Designing a helical minibinder against a Chitinophagaceae RNA-binding protein

A proline set within a helix was the most distinctive residue of the target site, its ring offering a small nonpolar surface among charged and hydrophobic neighbours. The target was an RNA-binding protein from Chitinophagaceae, possibly a single domain of it, and the binder was a 78-residue minibinder. All structures and outcomes described here were computed, not measured, and may not reflect real binding.

The target sequence: MGEYSLAEAIQQFLRKSRLKSPVQALQITDVWEQLMGKTIAKYTDSIKIYGDKLYITTAVAPLKQELLFQKDQILQRVNEALGEKTIREVIIT

The starting binder sequence: SERAQEDRLLAIQLRLNREAFEAIDEIKRTGSRSRFRDVLRSGEAEFAEAARRSSPRVARKMGRVAVELIEEFKARAQ

This is the structural model for those sequences.
Amino acid sequence: MGEYSLAEAIQQFLRKSRLKSPVQALQITDVWEQLMGKTIAKYTDSIKIYGDKLYITTAVAPLKQELLFQKDQILQRVNEALGEKTIREVIIT
Amino acid sequence: SERAQEDRLLAIQLRLNREAFEAIDEIKRTGSRSRFRDVLRSGEAEFAEAARRSSPRVARKMGRVAVELIEEFKARAQ
């Protein structure tokens, strides 16, 4: 019946639609800690994908400076983890 | 102030985190652990120095943070 292809179809639909979804939000949160470690994840207030942009929010100045320093590396590593060049810009707020 | 001490603590954590992840990538790429050992040694010394310049409350937090962070790095380096 193709139920395991249904999971693949859902993933492709979410990527192609560029729509914000709870599934993508959960996946990016898990990926974020794996990519950057517990310290960065702990002080990140939110991380979200809207369209082709990755929004990272923190009220903590040292983290904001570190994220700005690593902005290009974050872009590259997140895209590698997602399996395609989904993100074109990282916005740190 | 204690806020400035806590911001400095976090800055140390973040720089050490970056250096440790780079060293772990080197372990995976080359097998060499020398940079990883140096990062841990330098980080422990830096935490100790920062703790000496901090209030007792922040110094205690630095001790907990240093242990937790170094344990995370060692686990990832396996």

That proline was target P62. In the starting model, the binder's first helix lay across it, with D7 against the ring, L10 against target Y43, V60 and P62, and L14 among target I40, P62, L63 and E66. Binder Q13 met target T39, N17 hydrogen-bonded to the backbone of target M36, and F21 rested on target M36 and G37. Salt bridges joined binder R18 to target E66 and binder D25 to target R77. From the third helix, binder E72 hydrogen-bonded to the backbone of target K38, and R76 to that of target E33 and Q34. Each variant was made from the best design so far and compared with it.

For I70V, predicted affinity was improved. Binder position 70, in the third helix, made no lasting contact with the target as either isoleucine or valine. Elsewhere, binder L10 lost touch with target V60 and binder R18 with target Q70. These contacts do not explain the gain, although removing a methyl group may have altered how the binder's helices settled together. The replacement was carried forward.

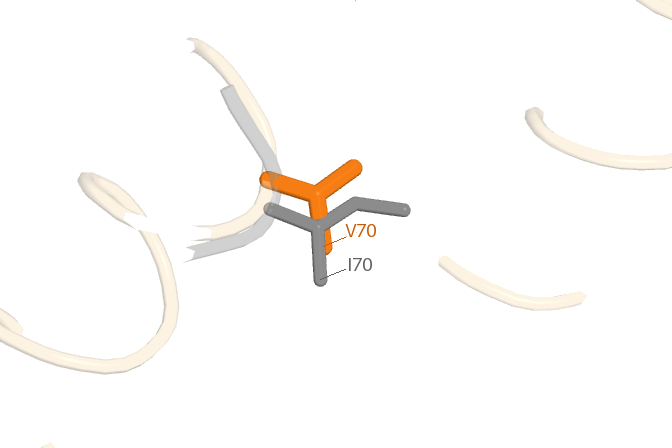
I70V, with no target residue near enough to draw; close-ups show the old side chain in gray, the new one in orange and target residues in blue. Only one of the repeated predictions is pictured each time, with dashes for its possible hydrogen bonds; a bond that most other predictions lack is treated as absent in the text.

After R76H, the binder showed a large loss in predicted affinity. The arginine had reached from the third helix to hydrogen-bond with the backbone of target E33 and Q34, whereas histidine only grazed Q34. Arginine carries its hydrogen-bond donors at the end of a long chain, which suits backbone carbonyls, and the shorter ring probably could not reach them. R76 stayed.

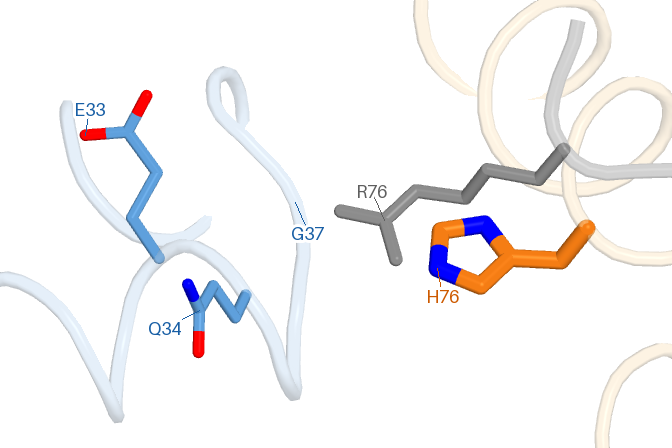
R76H, shown with target E33, Q34 and G37.

With R18A, the binder was predicted to grip the target far worse. Arginine at this first-helix position had lain against target E66 and F69 and formed a salt bridge with E66. With alanine, the binder could not be placed reliably on the target. The replacement removed both a charge and most of a long side chain, so it could not show which mattered more.

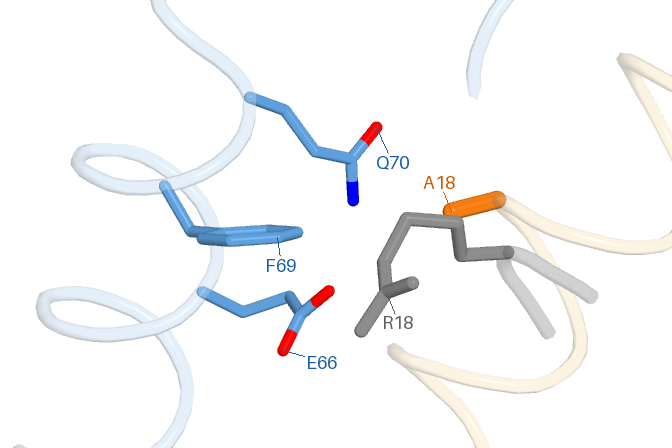
R18A, shown with target E66, F69 and Q70.

The E72L variant looked like a large step backward in predicted binding. The glutamate had rested against target G37 and K38 and hydrogen-bonded to the K38 backbone, but leucine merely brushed target Q34. The binder moved, making new contacts from D7, A11 and Q13 to target V60, P62 and I40, respectively. It also lost the contact of L14 with target P62 and the hold of N17 and F21 on target M36. A leucine side chain cannot accept a hydrogen bond, so the glutamate had plausibly helped fix the binder's position.

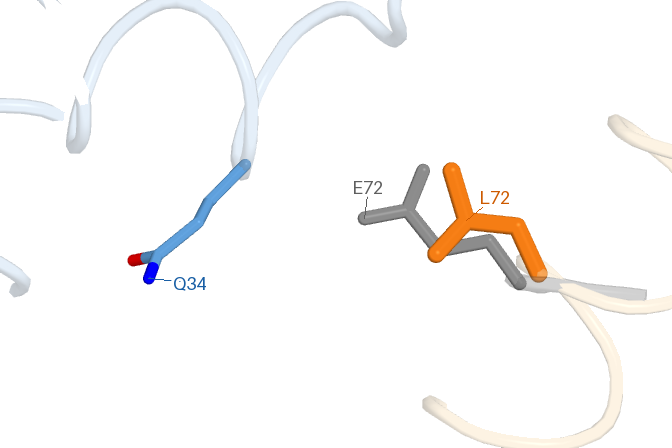
E72L, with the old binder laid onto the new pose and target Q34 drawn.

Carrying R18M, the binder was expected to bind about as readily as before. The salt bridge to target E66 and the contact with F69 disappeared, and methionine lay against target M36, Q70, Q73 and I74. The binder shifted, bringing its D7 and L10 to target V60 and its A11 to target P62, while L14 left P62 and both N17 and F21 let go of target M36. A long, flexible, nonpolar side chain apparently made up for the losses in a different arrangement. With no net gain, it was not kept.

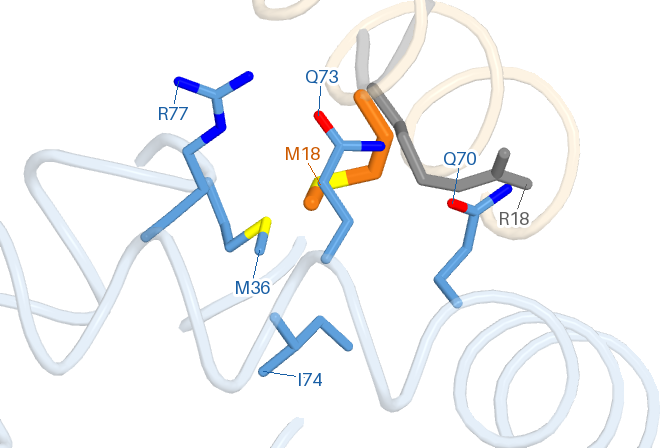
R18M, with the old binder laid onto the new pose and target M36, Q70, Q73, I74 and R77 drawn.

For L14H, predicted affinity was severely compromised. Leucine had sat in the middle of the first helix's binding face, among target I40, P62, L63 and E66, and the histidine variant had no dependable placement on the target. This patch was largely nonpolar, so a flat, polar ring probably fitted poorly and found few partners for its nitrogens.

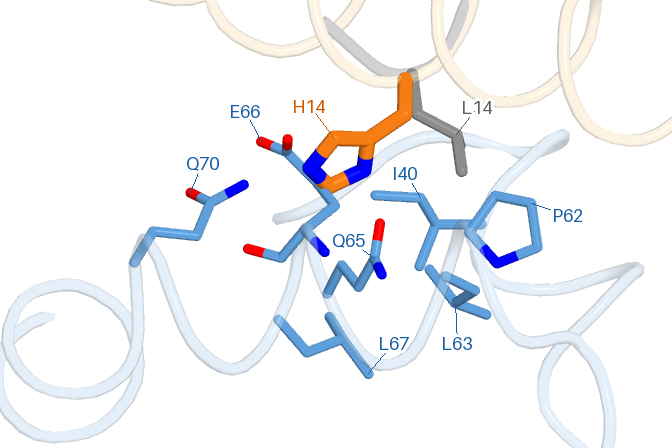
L14H, with the variant laid onto the earlier design's pose and target I40, P62, L63, Q65, E66, L67 and Q70 drawn.

After R15H, predicted affinity fell far below that of the best design so far. Binder R15, in the first helix, had made only glancing contact with target E66, yet with histidine no trustworthy complex emerged. So faint a contact does not account for the result. Arginine may have supplied useful positive charge near E66 or stabilised the binder's helix.

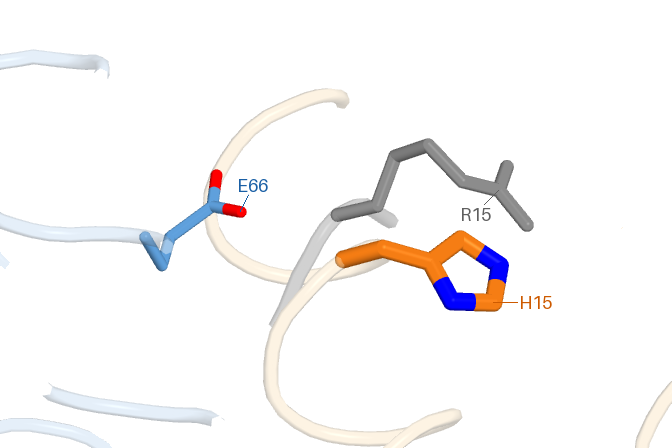
R15H, shown with target E66.

With R18Q, the modelled grip on the target was much weaker. In place of arginine's salt bridge to target E66 and contact with F69, glutamine left the binder without a convincing position. It is close to methionine in length but has a polar, uncharged tip. It may therefore have offered neither the ion pair of arginine nor the nonpolar surface of methionine.

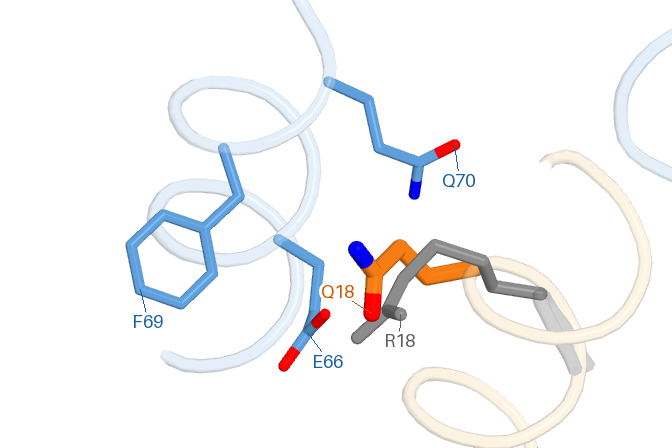
R18Q, shown with target E66, F69 and Q70.

The D7F variant looked like a major setback for predicted binding. Aspartate, near the start of the first helix, had touched target P62. Phenylalanine lay against target V60 instead, and binder R18 regained contact with target Q70. This exchange says little about why the loss was so large, but a bulky aromatic ring may have been a poor fit at this edge of the site.

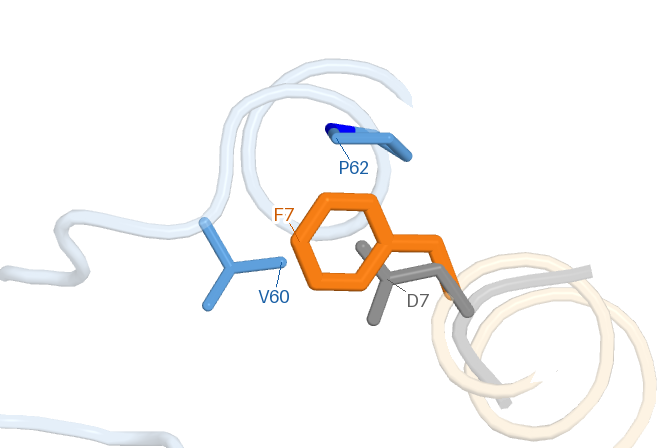
D7F, with the old binder laid onto the new pose and target V60 and P62 drawn.

Given F21Q, the binder was predicted to bind much less readily. The first-helix phenylalanine had covered target M36 and G37, whereas glutamine only skimmed target L35 and R77. Binder E72 gained hydrogen bonds to target T39, but binder N17 and R76 lost theirs to the target backbone. Glycine has no side chain and leaves an open surface for a flat ring to lie on, and losing that fit may have loosened the neighbouring bonds.

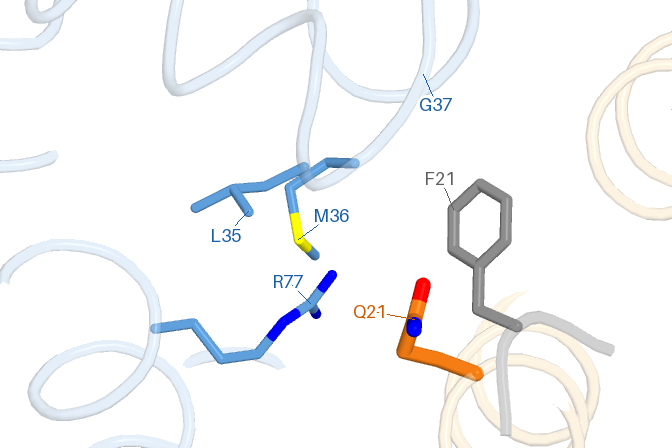
F21Q, shown with target L35, M36, G37 and R77.

For R76E, predicted affinity was badly compromised. Arginine's hydrogen bonds to the backbone of target E33 and Q34 vanished, and glutamate made no persistent contact of its own. A carboxylate cannot donate hydrogen bonds to carbonyls, and its charge may also have been unwelcome near target E33.

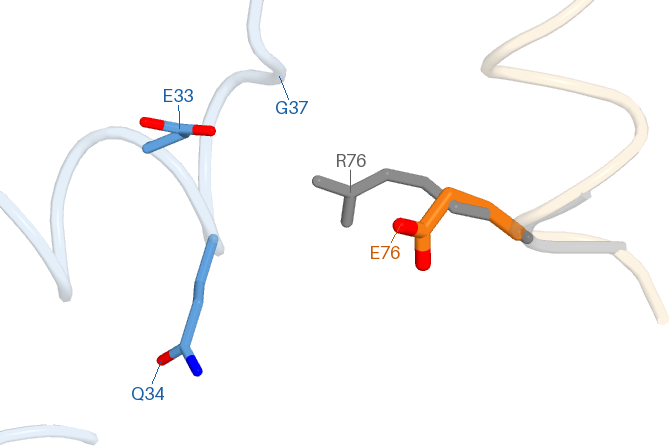
R76E, shown with target E33, Q34 and G37.

After F21M, the binder showed a clear loss in predicted affinity, though a smaller one than with glutamine. Methionine stayed near target L35, M36 and G37 but touched them only lightly, where the ring had sat firmly on M36 and G37. A new salt bridge between binder E68 and target K42 did not make up the difference. Nonpolar character seemed to help at this position, and a broad, rigid ring to help more.

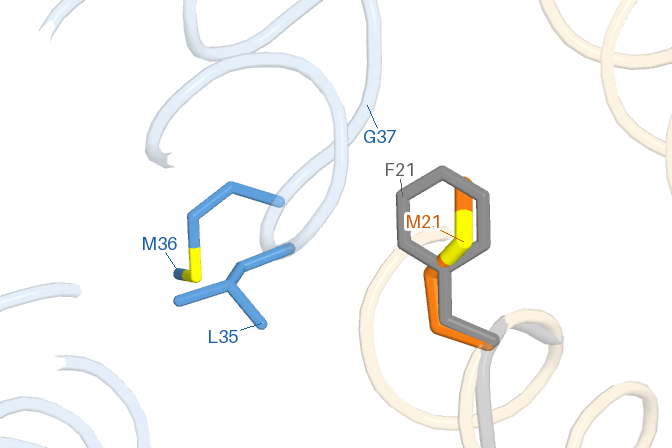
F21M, with the old binder laid onto the new pose and target L35, M36 and G37 drawn.

With D7E, the binder was predicted to hold the target about as well as before. Glutamate touched target P62 just as aspartate had. The extra methylene preserved both the charge and the contact, suggesting that this position tolerated a little more length, though it had not tolerated phenylalanine. D7 was retained.

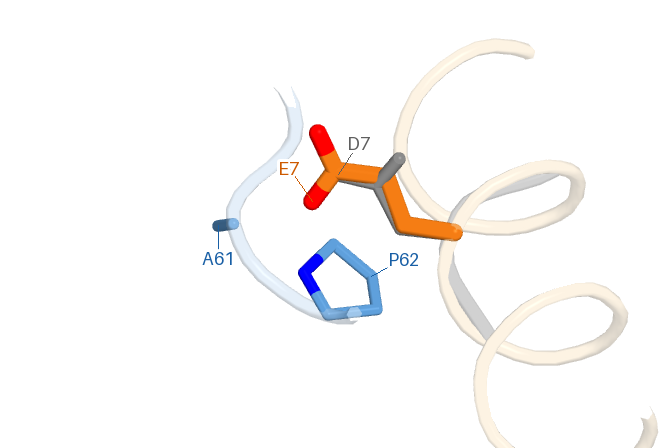
D7E, shown with target A61 and P62.

In predicted binding, R76Q looked like a long step backward. Glutamine made only faint contact with target Q34 and L35, in place of arginine's backbone hydrogen bonds to E33 and Q34. Binder N17 also lost its bond to target M36, and binder F21 its contact with target G37. Glutamine can donate hydrogen bonds, so this result, alongside histidine and glutamate, suggested that arginine's reach and positive charge mattered too.

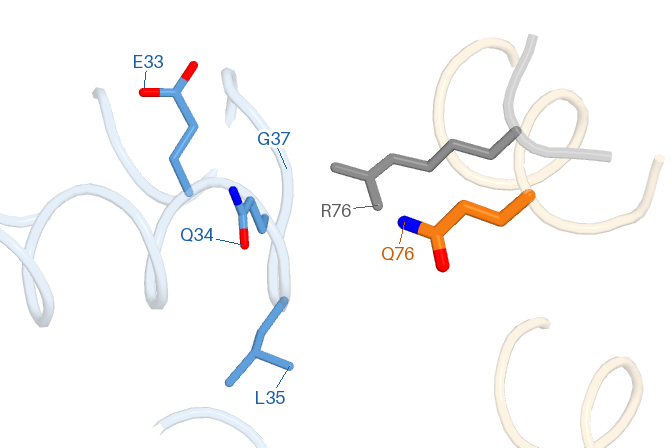
R76Q, shown with target E33, Q34, L35 and G37.

Carrying R18I, the binder was expected to bind far less readily. Isoleucine gave up arginine's contacts with target E66 and F69 and met target M36, Q70 and Q73. The binder moved much as it had with methionine: its D7 reached target V60, A11 reached P62, and L14 traded P62 for M36, which binder N17 and F21 released. Unlike methionine, isoleucine did not contact target I74. Its shorter, branched chain may have been unable to compensate for the lost salt bridge.

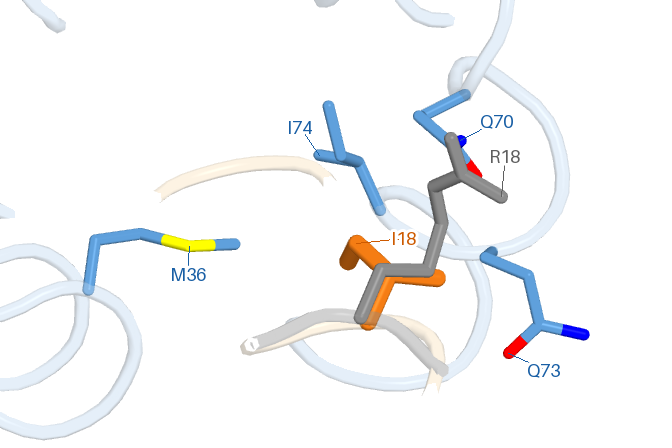
R18I, with the old binder laid onto the new pose and target M36, Q70, Q73 and I74 drawn.

For Q13I, predicted affinity was improved. In the best design so far, this first-helix glutamine no longer made a consistent target contact. Isoleucine lightly touched target T39, and binder R18 regained its contact with target Q70. A nonpolar side chain may have suited the threonine's methyl group, though such small changes explain the gain only in part. The replacement was kept.

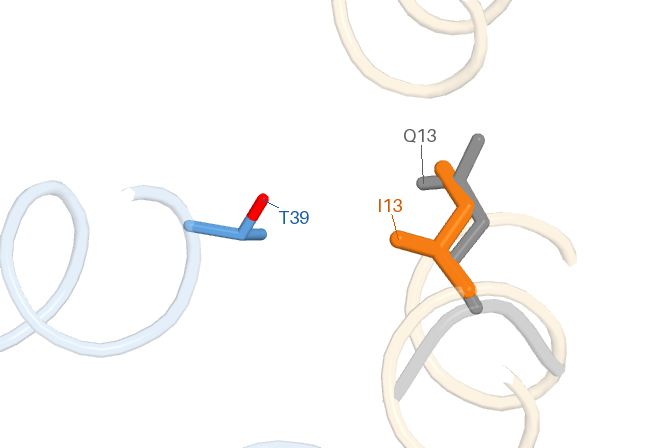
Q13I, shown with target T39.

The best design overall was I70V+Q13I. Its predicted binding was far better than that of the starting design, and its interface was modelled with confidence.

The final binder sequence: SERAQEDRLLAIILRLNREAFEAIDEIKRTGSRSRFRDVLRSGEAEFAEAARRSSPRVARKMGRVAVELVEEFKARAQ

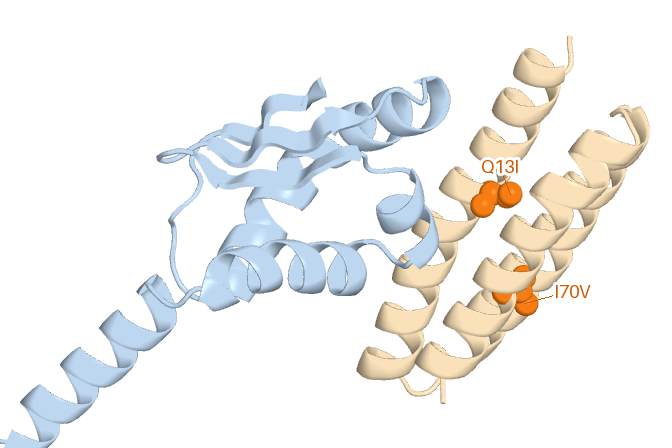
The whole final complex, with the target in pale blue, the binder in pale orange and the side chains that differ from the start as orange spheres.

For this target, the predictions favored a first helix with nonpolar side chains along its binding face: leucine at binder position 14 against target I40, P62 and L63, and an aromatic ring at 21 over target L35, M36 and G37. Binder L10, against target Y43 and P62, and N17, bonded to the M36 backbone, completed that face but were never varied. Position 18 favored a long side chain, either arginine paired with target E66 or methionine in a shifted arrangement. On the third helix, the predictions favored polar partners for the target backbone, with glutamate at 72 for K38 and arginine at 76 for E33 and Q34.

At the margins, they favored an acidic residue at binder position 7, isoleucine at 13, arginine at 15 and valine at 70. They disfavored histidine at 14 or 15, phenylalanine at 7, leucine at 72, flexible substitutes for the ring at 21, alanine, glutamine or isoleucine at 18, and every replacement tried at 76. The predicted gains came from positions with little or no target contact, while the central contacts were best left in place.